Target, a ribose-phosphate pyrophosphokinase-like domain-containing protein from Nitrobacteraceae (possibly just one domain of it): MSTIALQTLPCGADAAKRLAARLGLACGEIAVHRFPDGELRVAVAPATDTAILYAPLDQPNDKLITLLFAAEALRRNGAKRLVLVAPYLCYMRQDAAFHAGEAISQRAMGNLLATTVDRVVTVNAHLHRTPDIRTVFPGIEA

Starting binder, an 86-residue minibinder: DKKDRKRLKRLEKKRKKLQKIFRTLEKIYRKLQKEKKKSSGKKRKKVEKEIREVLKEAQILVPIIRNTIDQVIYVTLKIQEKEANN

Backbone model:
């Protein structure tokens, strides 16, 4: 039978547990260990068929790597559908190259998330400048 | 916003109903699997048919539950963002 549970980054644990309780779902915490050289070790709670990854993406860079590794572990351990729940998205203000050579970080981050998860659920004040979120996250509903 | 909170209440009621039906199907599925282990011949084939029917019903519910959960999450985040901006 199909199963659904939340898995949260440590920084979002309190909010994720409240959300999980509202939904009648279990909530596990993703374990993150940072080595002295800056590398991360990531371990996930037991996988369900759908895993809802709760991650506020303020101060996003380590969290994005954590999500990448968590997604690998979850899919390898049987997760068929990954949903990112991000109360805050990152890099949404960097939606154009304003000077030559600048990365369009919104597009790059969108492509990363599209290859990592199957769906993104978020609210973001800067989406008003993005006419269709699906052009940023191809194959993802938001 | 009163509109969003009303929508959230309806969605939560729908989600609770759907998840309760799904848990009932899981219970029935488990009982049928135990019954299958104890059965043979014509009785076993009847139990196997009932298992297939329960799985078919569960499969129809899964996308509806997924979508309802996603909507609850979205409206919850929307309300929280508005409250944070006030």
């Amino acid at each position: 039978m199909s199963t659904i549970a939340l898995q949260t980054l440590p920084c979002g644990a309190d909010a994720a547990k409240r959300l999980a309780a509202r939904l009648g779902l279990a909530c596990g915490e993703i374990a993150v260990h940072r080595f002295p050289d800056g590398e991360l070790r990531v371990a996930v709670a037991p996988a369900t068929d759908t895993a809802i990854l709760y991650a506020p993406l303020d101060q996003p860079n380590d969290k994005l790597i954590t999500l990448l590794f968590a997604a690998e572990a979850l899919r390898r351990n049987g997760a068929k559908r990954l949903v990112l729940v991000a109360p805050y998205l990152c890099y949404m203000r960097q939606d154009a190259a304003f000077h030559a050579g600048e990365a369009i970080s919104q597009r790059a981050m969108g492509n990363l998330l599209a290859t990592t998860v199957d769906r993104v659920v978020t609210v973001n004040a800067h989406l008003h400048r993005t006419p269709d979120i699906r052009t940023v996250f191809p194959g993802i509903e938001a | 916003d009163k509109k969003d909170r009303k929508r959230l209440k309806r969605l939560e009621k729908k989600r609770k109903k759907l998840q309760k039906i799904f848990r009932t199907l899981e219970k029935i599925y488990r009982k049928l699997q135990k019954e299958k282990k104890k059965s043979s011949g014509k009785k076993r084939k009847k139990v196997e048919k009932e298992i297939r029917e329960v799985l078919k019903e569960a499969q129809i519910l899964v996308p509806i539950i997924r979508n309802t959960i996603d909507q609850v999450i979205y409206v919850t985040l929307k309300i929280q963002e508005k409250e944070a901006n006030n």

The site on the target combines a helix carrying Leu19, Arg22 and Leu23, strands carrying Ile4, Thr50, Ile52, Val83, Val85 and Val121, and loops carrying Met1, Pro87 and Val123. Beside this largely hydrophobic surface sit the target's positively charged Arg81 and Arg119. The binder meets it with two helices: the first lies near target Met1, Arg22 and Leu23, and the second runs across the strands.

All structures and outcomes here are computed, by comparing predicted interfaces, and none is measured. Each step makes one or two swaps in the best design so far and is judged against it.

At the start, binder Arg66 lies against target Arg81, positive beside positive, and binder Glu81 rests on target Val123. Would you expect p.Arg66Glu with p.Glu81Met to destabilise the complex? No, the complex is likely stabilised, and both swaps are carried forward. Glu66 forms a salt bridge with target Arg81 and a hydrogen bond to target Thr50, while Met81 keeps the Val123 contact. Removing a repulsion and putting a nonpolar side chain against valine could each help, but this step cannot separate them.

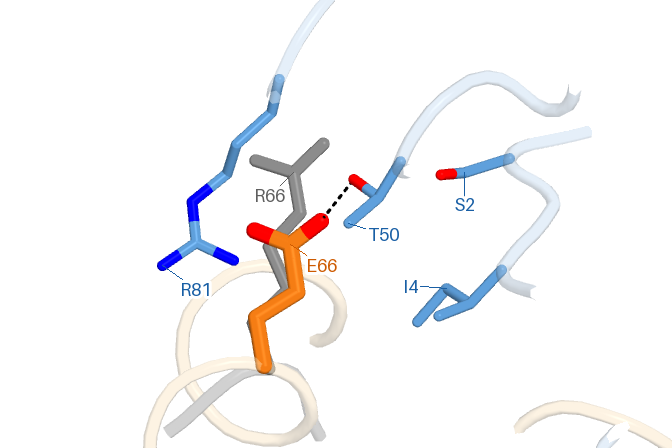
The site of p.Arg66Glu near target Thr50 and Arg81, with the old side chain gray, the new one orange and target residues blue. In every panel, a dashed line is a polar contact in that particular model; the discussion ignores those that don't recur across predictions.

Binder Leu25 only grazes target Met1, while Glu66 holds target Thr50 and Arg81. Is binding lost with p.Leu25Ala and p.Glu66Asp? Yes, predicted binding declines, and the pair is dropped. Ala25 makes no lasting contact. Asp66 keeps the hydrogen bond but not the salt bridge, perhaps because it is shorter. The smaller side chain at 25 may equally be responsible.

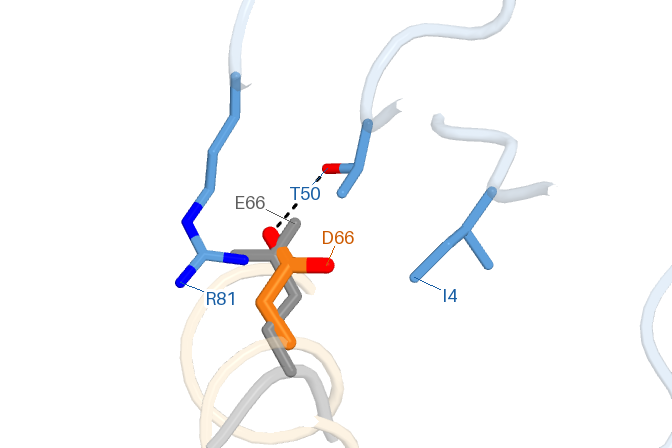
The p.Glu66Asp swap beside target Ile4, Thr50 and Arg81.

Binder Met81, near the end of the second helix, leans on target Val123. Is binding better after p.Met81Gly, or not? It is predicted to be far worse, so methionine stays. Glycine loses Val123, and distant contacts with target Met1, Ser2 and Leu23 weaken too. Having no side chain, glycine probably both removes hydrophobic cover and loosens the helix.

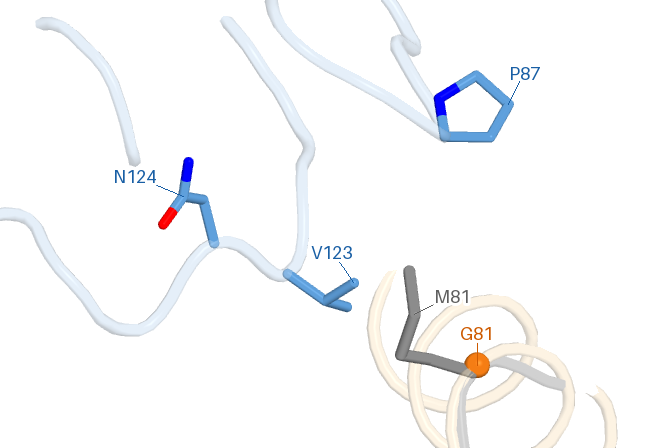
Position 81 in p.Met81Gly, with target Pro87, Val123 and Asn124.

Binder Ile73 nestles among target Leu19, Leu23, Ile52, Val85 and Val121, and Glu66 pairs with target Arg81. Does p.Glu66Arg with p.Ile73Tyr improve recognition of the target? No, predicted recognition worsens sharply, and neither is kept. The binder cannot be placed reliably, so its new contacts are unknown. Arginine would restore the charge repulsion, and tyrosine may be too bulky and polar for this hollow.

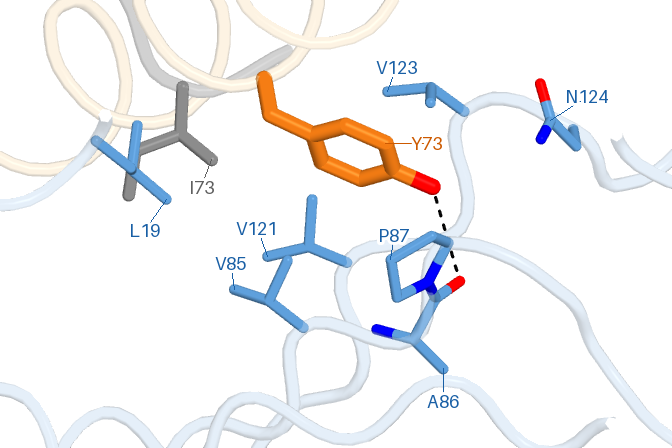
The p.Ile73Tyr swap, with target residues including Leu19, Val85 and Val121.

On the first helix, binder Gln19 hydrogen-bonds to the backbone of target Leu23, and binder Phe22 lies against target Met1. What is the verdict on p.Gln19Ser with p.Phe22Leu? Detrimental in the prediction, so both are discarded. Neither new residue holds on to the target, and binder Ala58 and Val62 slip from target Met1 and Ser2. The smaller side chains probably fall short of their partners.

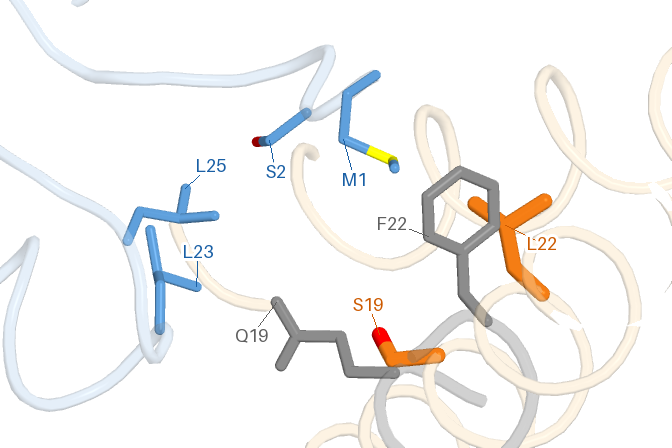
The swaps p.Phe22Leu and p.Gln19Ser, with target Met1, Ser2, Leu23 and Leu25.

Binder Glu12 makes a salt bridge with target Arg22. Binder Asp70 does the same with target Arg81 and Arg119, and also touches Ile140. Would you expect p.Glu12Gln with p.Asp70Lys to destabilise the complex? Yes, it is likely destabilised by a wide margin, and the acids stay. Gln12 hydrogen-bonds to the backbone of Arg22, but Lys70 brings positive charge close to Arg119. Turning attraction into repulsion is a plausible cause, although the lost bridge at 12 may contribute.

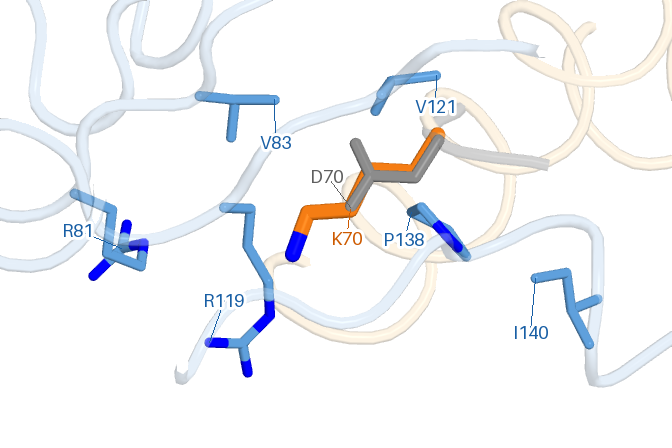
The p.Asp70Lys swap facing target Arg81, Arg119 and Ile140.

Binder Arg15 hydrogen-bonds to the backbone of target Arg22 and Leu23, while Tyr74 covers target Val123, Ile140 and Ala142. Is binding lost with p.Arg15Gln and p.Tyr74Leu? Yes, predicted binding falls steeply, and the pair is rejected. The binder shifts, taking Gln15 to target Leu127 and Leu74 to target Leu19, Arg22 and Leu23. One or both original residues may help fix its orientation.

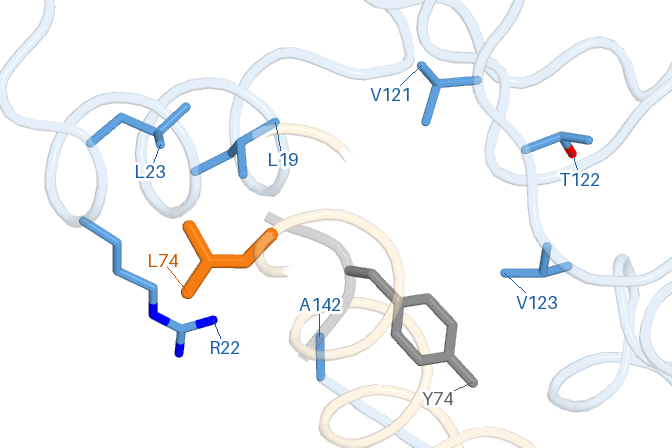
The p.Tyr74Leu swap, with target Leu19, Arg22, Leu23 and Val123.

Binder Ile69 touches target Leu23, one helical turn from Ile73 in its hydrophobic hollow. Is binding better after p.Ile69Tyr with p.Ile73Met, or not? It is predicted to be much worse, and both isoleucines remain. No dependable binding position emerges. Compact, branched side chains may fit here better than a large ring or a long flexible chain, though either swap could be at fault.

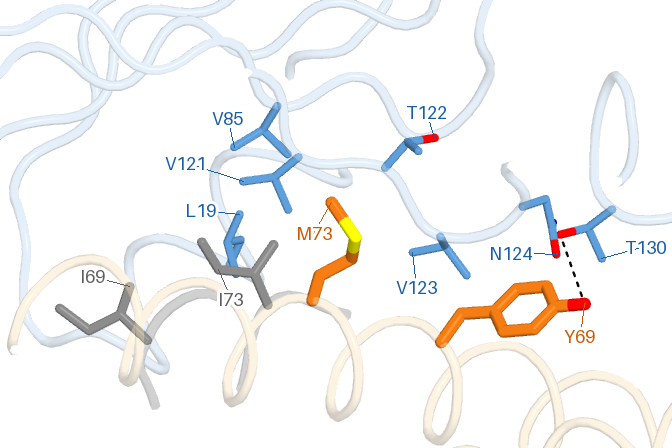
The swaps p.Ile73Met and p.Ile69Tyr, with target residues including Leu19, Val85 and Val123.

Binder Leu77 sits against target Pro87 and Val121, and Glu66 still engages target Thr50 and Arg81. Does p.Glu66Gln with p.Leu77Ile improve recognition? No, modelled recognition worsens, so neither goes forward. Gln66 keeps the hydrogen bond but cannot form a salt bridge, and Ile77 trades target Val121 for Val123. The lost charge or the altered branching could be responsible.

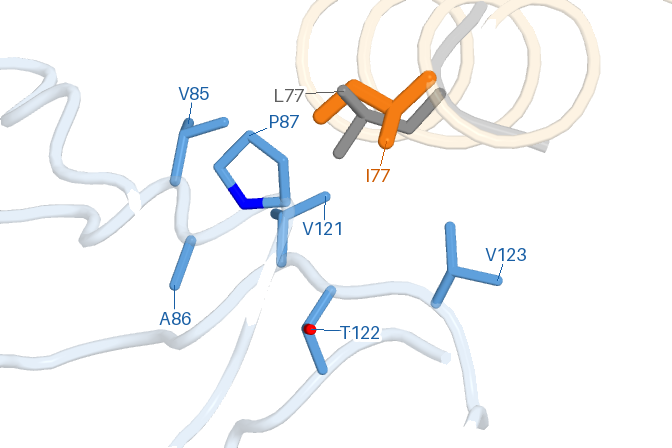
The p.Leu77Ile swap near target Pro87, Val121 and Val123.

Binder Leu77 reaches target Pro87 and Val121 from within the second helix. What is the verdict on p.Leu77Pro? Strongly detrimental in the prediction, and leucine is retained. The binder has no trustworthy placement. Proline cannot donate the backbone hydrogen bond a helix needs, so it probably distorts the main binding helix as well as removing leucine's reach.

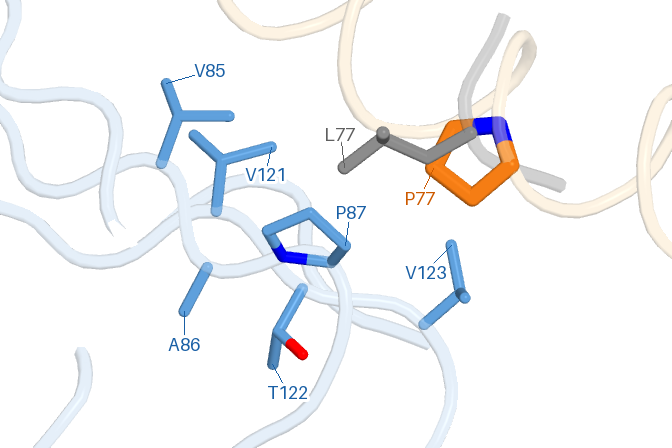
The p.Leu77Pro variant laid onto the earlier design's pose, with target Val85, Pro87 and Val121.

Binder Glu12 pairs with target Arg22, and Ile69 rests on target Leu23. Would you expect p.Glu12Asn with p.Ile69Phe to destabilise the complex? Yes, it is likely much less stable, and both swaps are dropped. The binder docks differently, with Asn12 making no steady contact and Phe69 against target Tyr88, Val123 and Asn124. Both aromatic residues tried at 69 accompany a disrupted pose, which suggests limited room, though neither is tested alone.

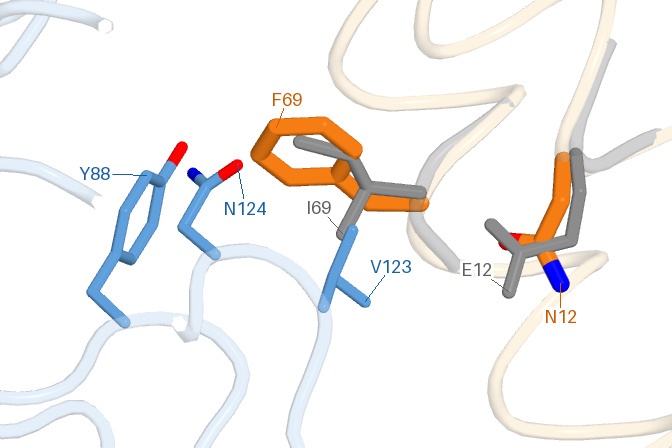
The swaps p.Ile69Phe and p.Glu12Asn, with the old binder laid onto the new pose near target Tyr88, Val123 and Asn124.

Binder Tyr29, on the first helix, touches target Met1. Is binding lost with p.Tyr29His? No, predicted binding is about the same, and without a gain tyrosine stays. His29 touches Met1 as well, so a smaller ring seems to suffice at this edge of the site.

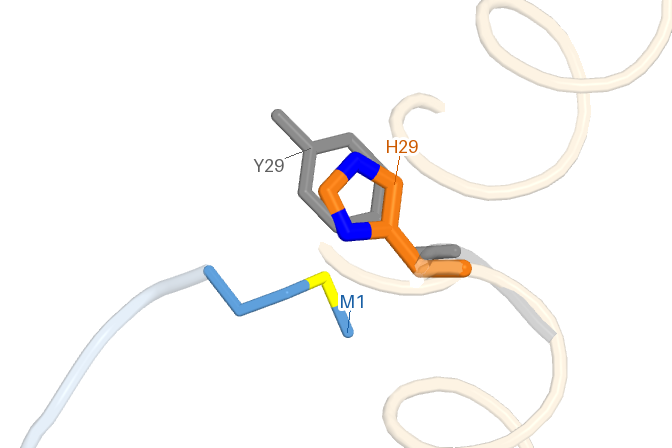
The p.Tyr29His swap next to target Met1.

Binder Arg15 lies along target Leu23 and hydrogen-bonds to the backbone there and at Arg22. Is binding better after p.Arg15Tyr, or not? Not better; predicted binding is essentially unchanged, and arginine is kept. Tyr15 still lies on Leu23 and bonds to its backbone. Reach and a hydrogen-bond donor appear to matter more here than positive charge.

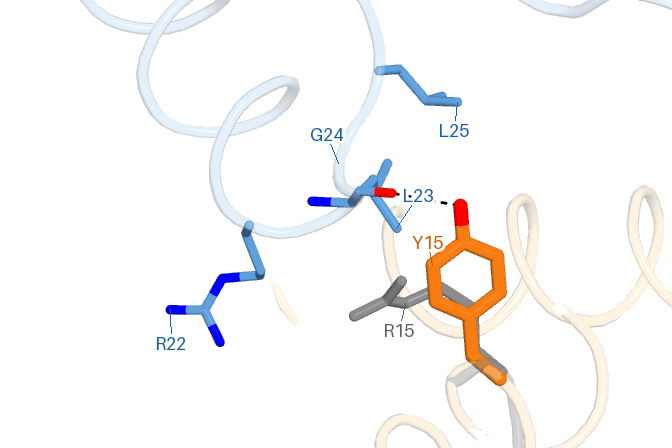
The p.Arg15Tyr swap alongside target Arg22, Leu23 and Gly24.

Binder Glu66 has its hydrogen bond to target Thr50 and its salt bridge to target Arg81. Does p.Glu66Asn alone improve recognition? No, modelled recognition is largely unaffected, and glutamate remains. Asn66 touches Arg81 but makes neither bond, so the contacts do not explain the tie. The salt bridge seems dispensable, which cautions against blaming the earlier aspartate and glutamine results on its loss. Avoiding positive charge may be what counts.

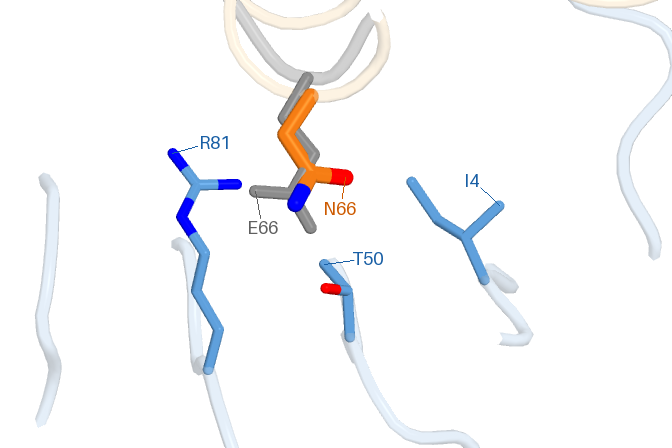
The p.Glu66Asn swap near target Ile4, Thr50 and Arg81.

Binder Gln19 bonds to the backbone of target Leu23, and Tyr74 lies over target Val123, Ile140 and Ala142. What is the verdict on p.Gln19Arg with p.Tyr74Lys? Heavily detrimental by prediction, so neither is adopted. The binder's position becomes too uncertain to read contacts from. Both swaps add positive charge facing an arginine-rich site, and this is another large drop involving the loss of the ring at 74, but the cause is not isolated.

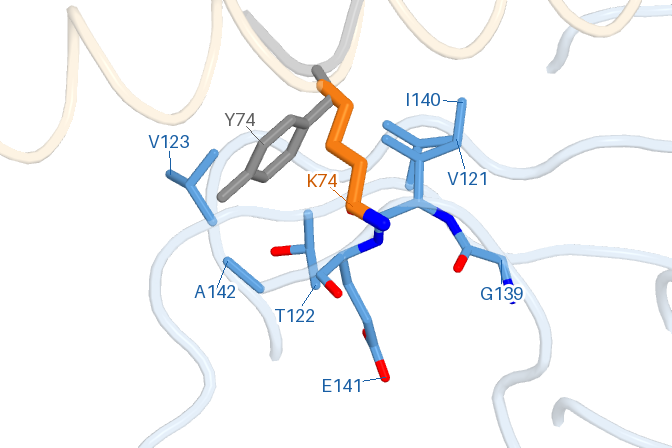
The p.Tyr74Lys variant laid onto the earlier design's pose, with target Val123, Ile140 and Ala142.

Binder Asp70 bridges target Arg81 and Arg119 and touches Ile140. Would you expect p.Asp70Glu to destabilise the complex? No, the complex is likely stabilised, and this becomes the best design so far. Glu70 keeps both salt bridges and now lies against target Val83 and Val121. Its extra methylene probably lets it reach the hydrophobic strands while its charge stays with the arginines.

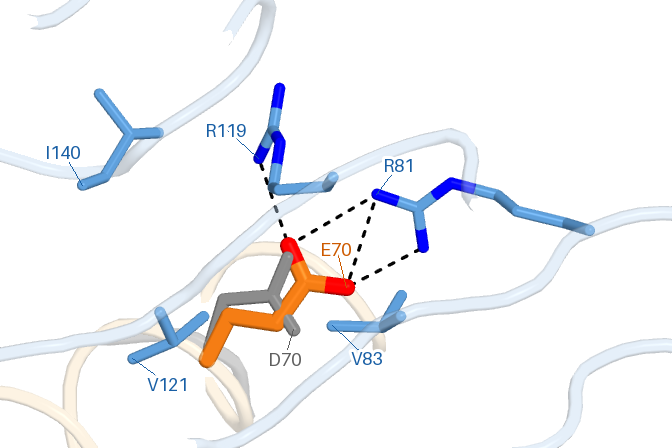
The p.Asp70Glu swap among target Arg81, Val83, Arg119 and Val121.

Binder Val62 touches target Ser2, and Lys78 just brushes target Val123. Is binding lost with p.Val62Phe and p.Lys78Leu? No, it is predicted to be gained, and both are carried forward. Phe62 spreads across target Ser2, Thr3, Ile4 and Thr50, while Leu78 settles on Val123. Each plausibly buries more surface at one end of the interface, though their shares are unknown.

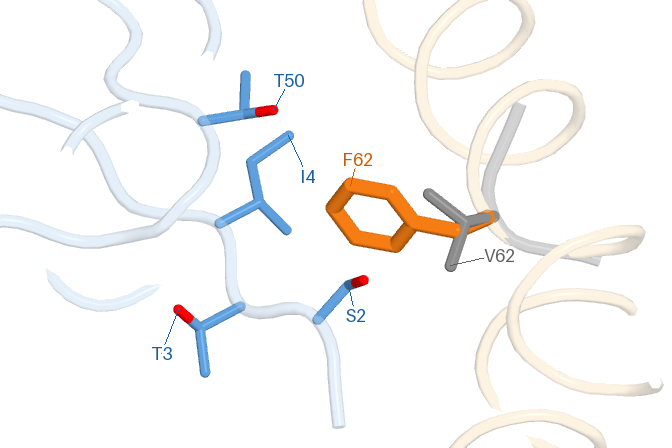
The p.Val62Phe swap against target Ser2, Thr3, Ile4 and Thr50.

That design is the overall best, carrying p.Val62Phe, p.Arg66Glu, p.Asp70Glu, p.Lys78Leu and p.Glu81Met. It is predicted to bind far better than the start, with a confidently modelled interface.

Final binder: DKKDRKRLKRLEKKRKKLQKIFRTLEKIYRKLQKEKKKSSGKKRKKVEKEIREVLKEAQILFPIIENTIEQVIYVTLLIQMKEANN

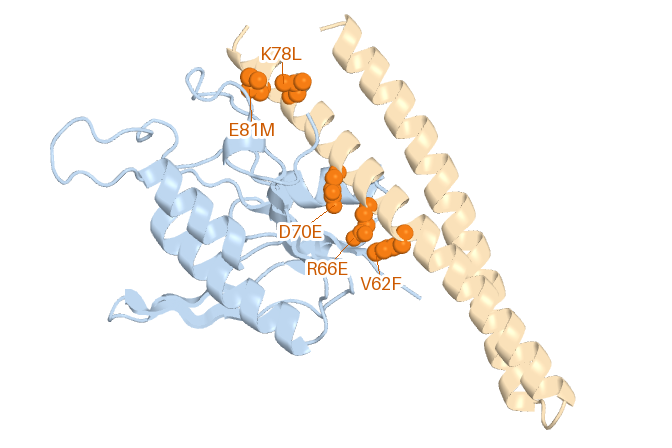
The whole final complex, with the target pale blue, the binder pale orange and side chains that differ from the start as orange spheres.

For this target, the predictions favor an unbroken second helix with a hydrophobic face. Binder Ile69 and Ile73 meet the target's leucine-rich patch, while Tyr74, Leu77, Leu78 and Met81 gather around target Val123. Phenylalanine at 62 suits the target's N-terminal stretch. Facing target Arg81 and Arg119, the predictions favor glutamate at 70 over aspartate, and glutamate or asparagine at 66.

On the first helix, they favor keeping binder Glu12, Gln19 and Phe22, with a long hydrogen-bond donor at 15 and a ring at 29. They argue most directly against proline at 77 and glycine at 81. On the weaker evidence of paired swaps, they also disfavor positive charge at 66 or 70, aromatic rings at 69 or 73, and giving up tyrosine at 74.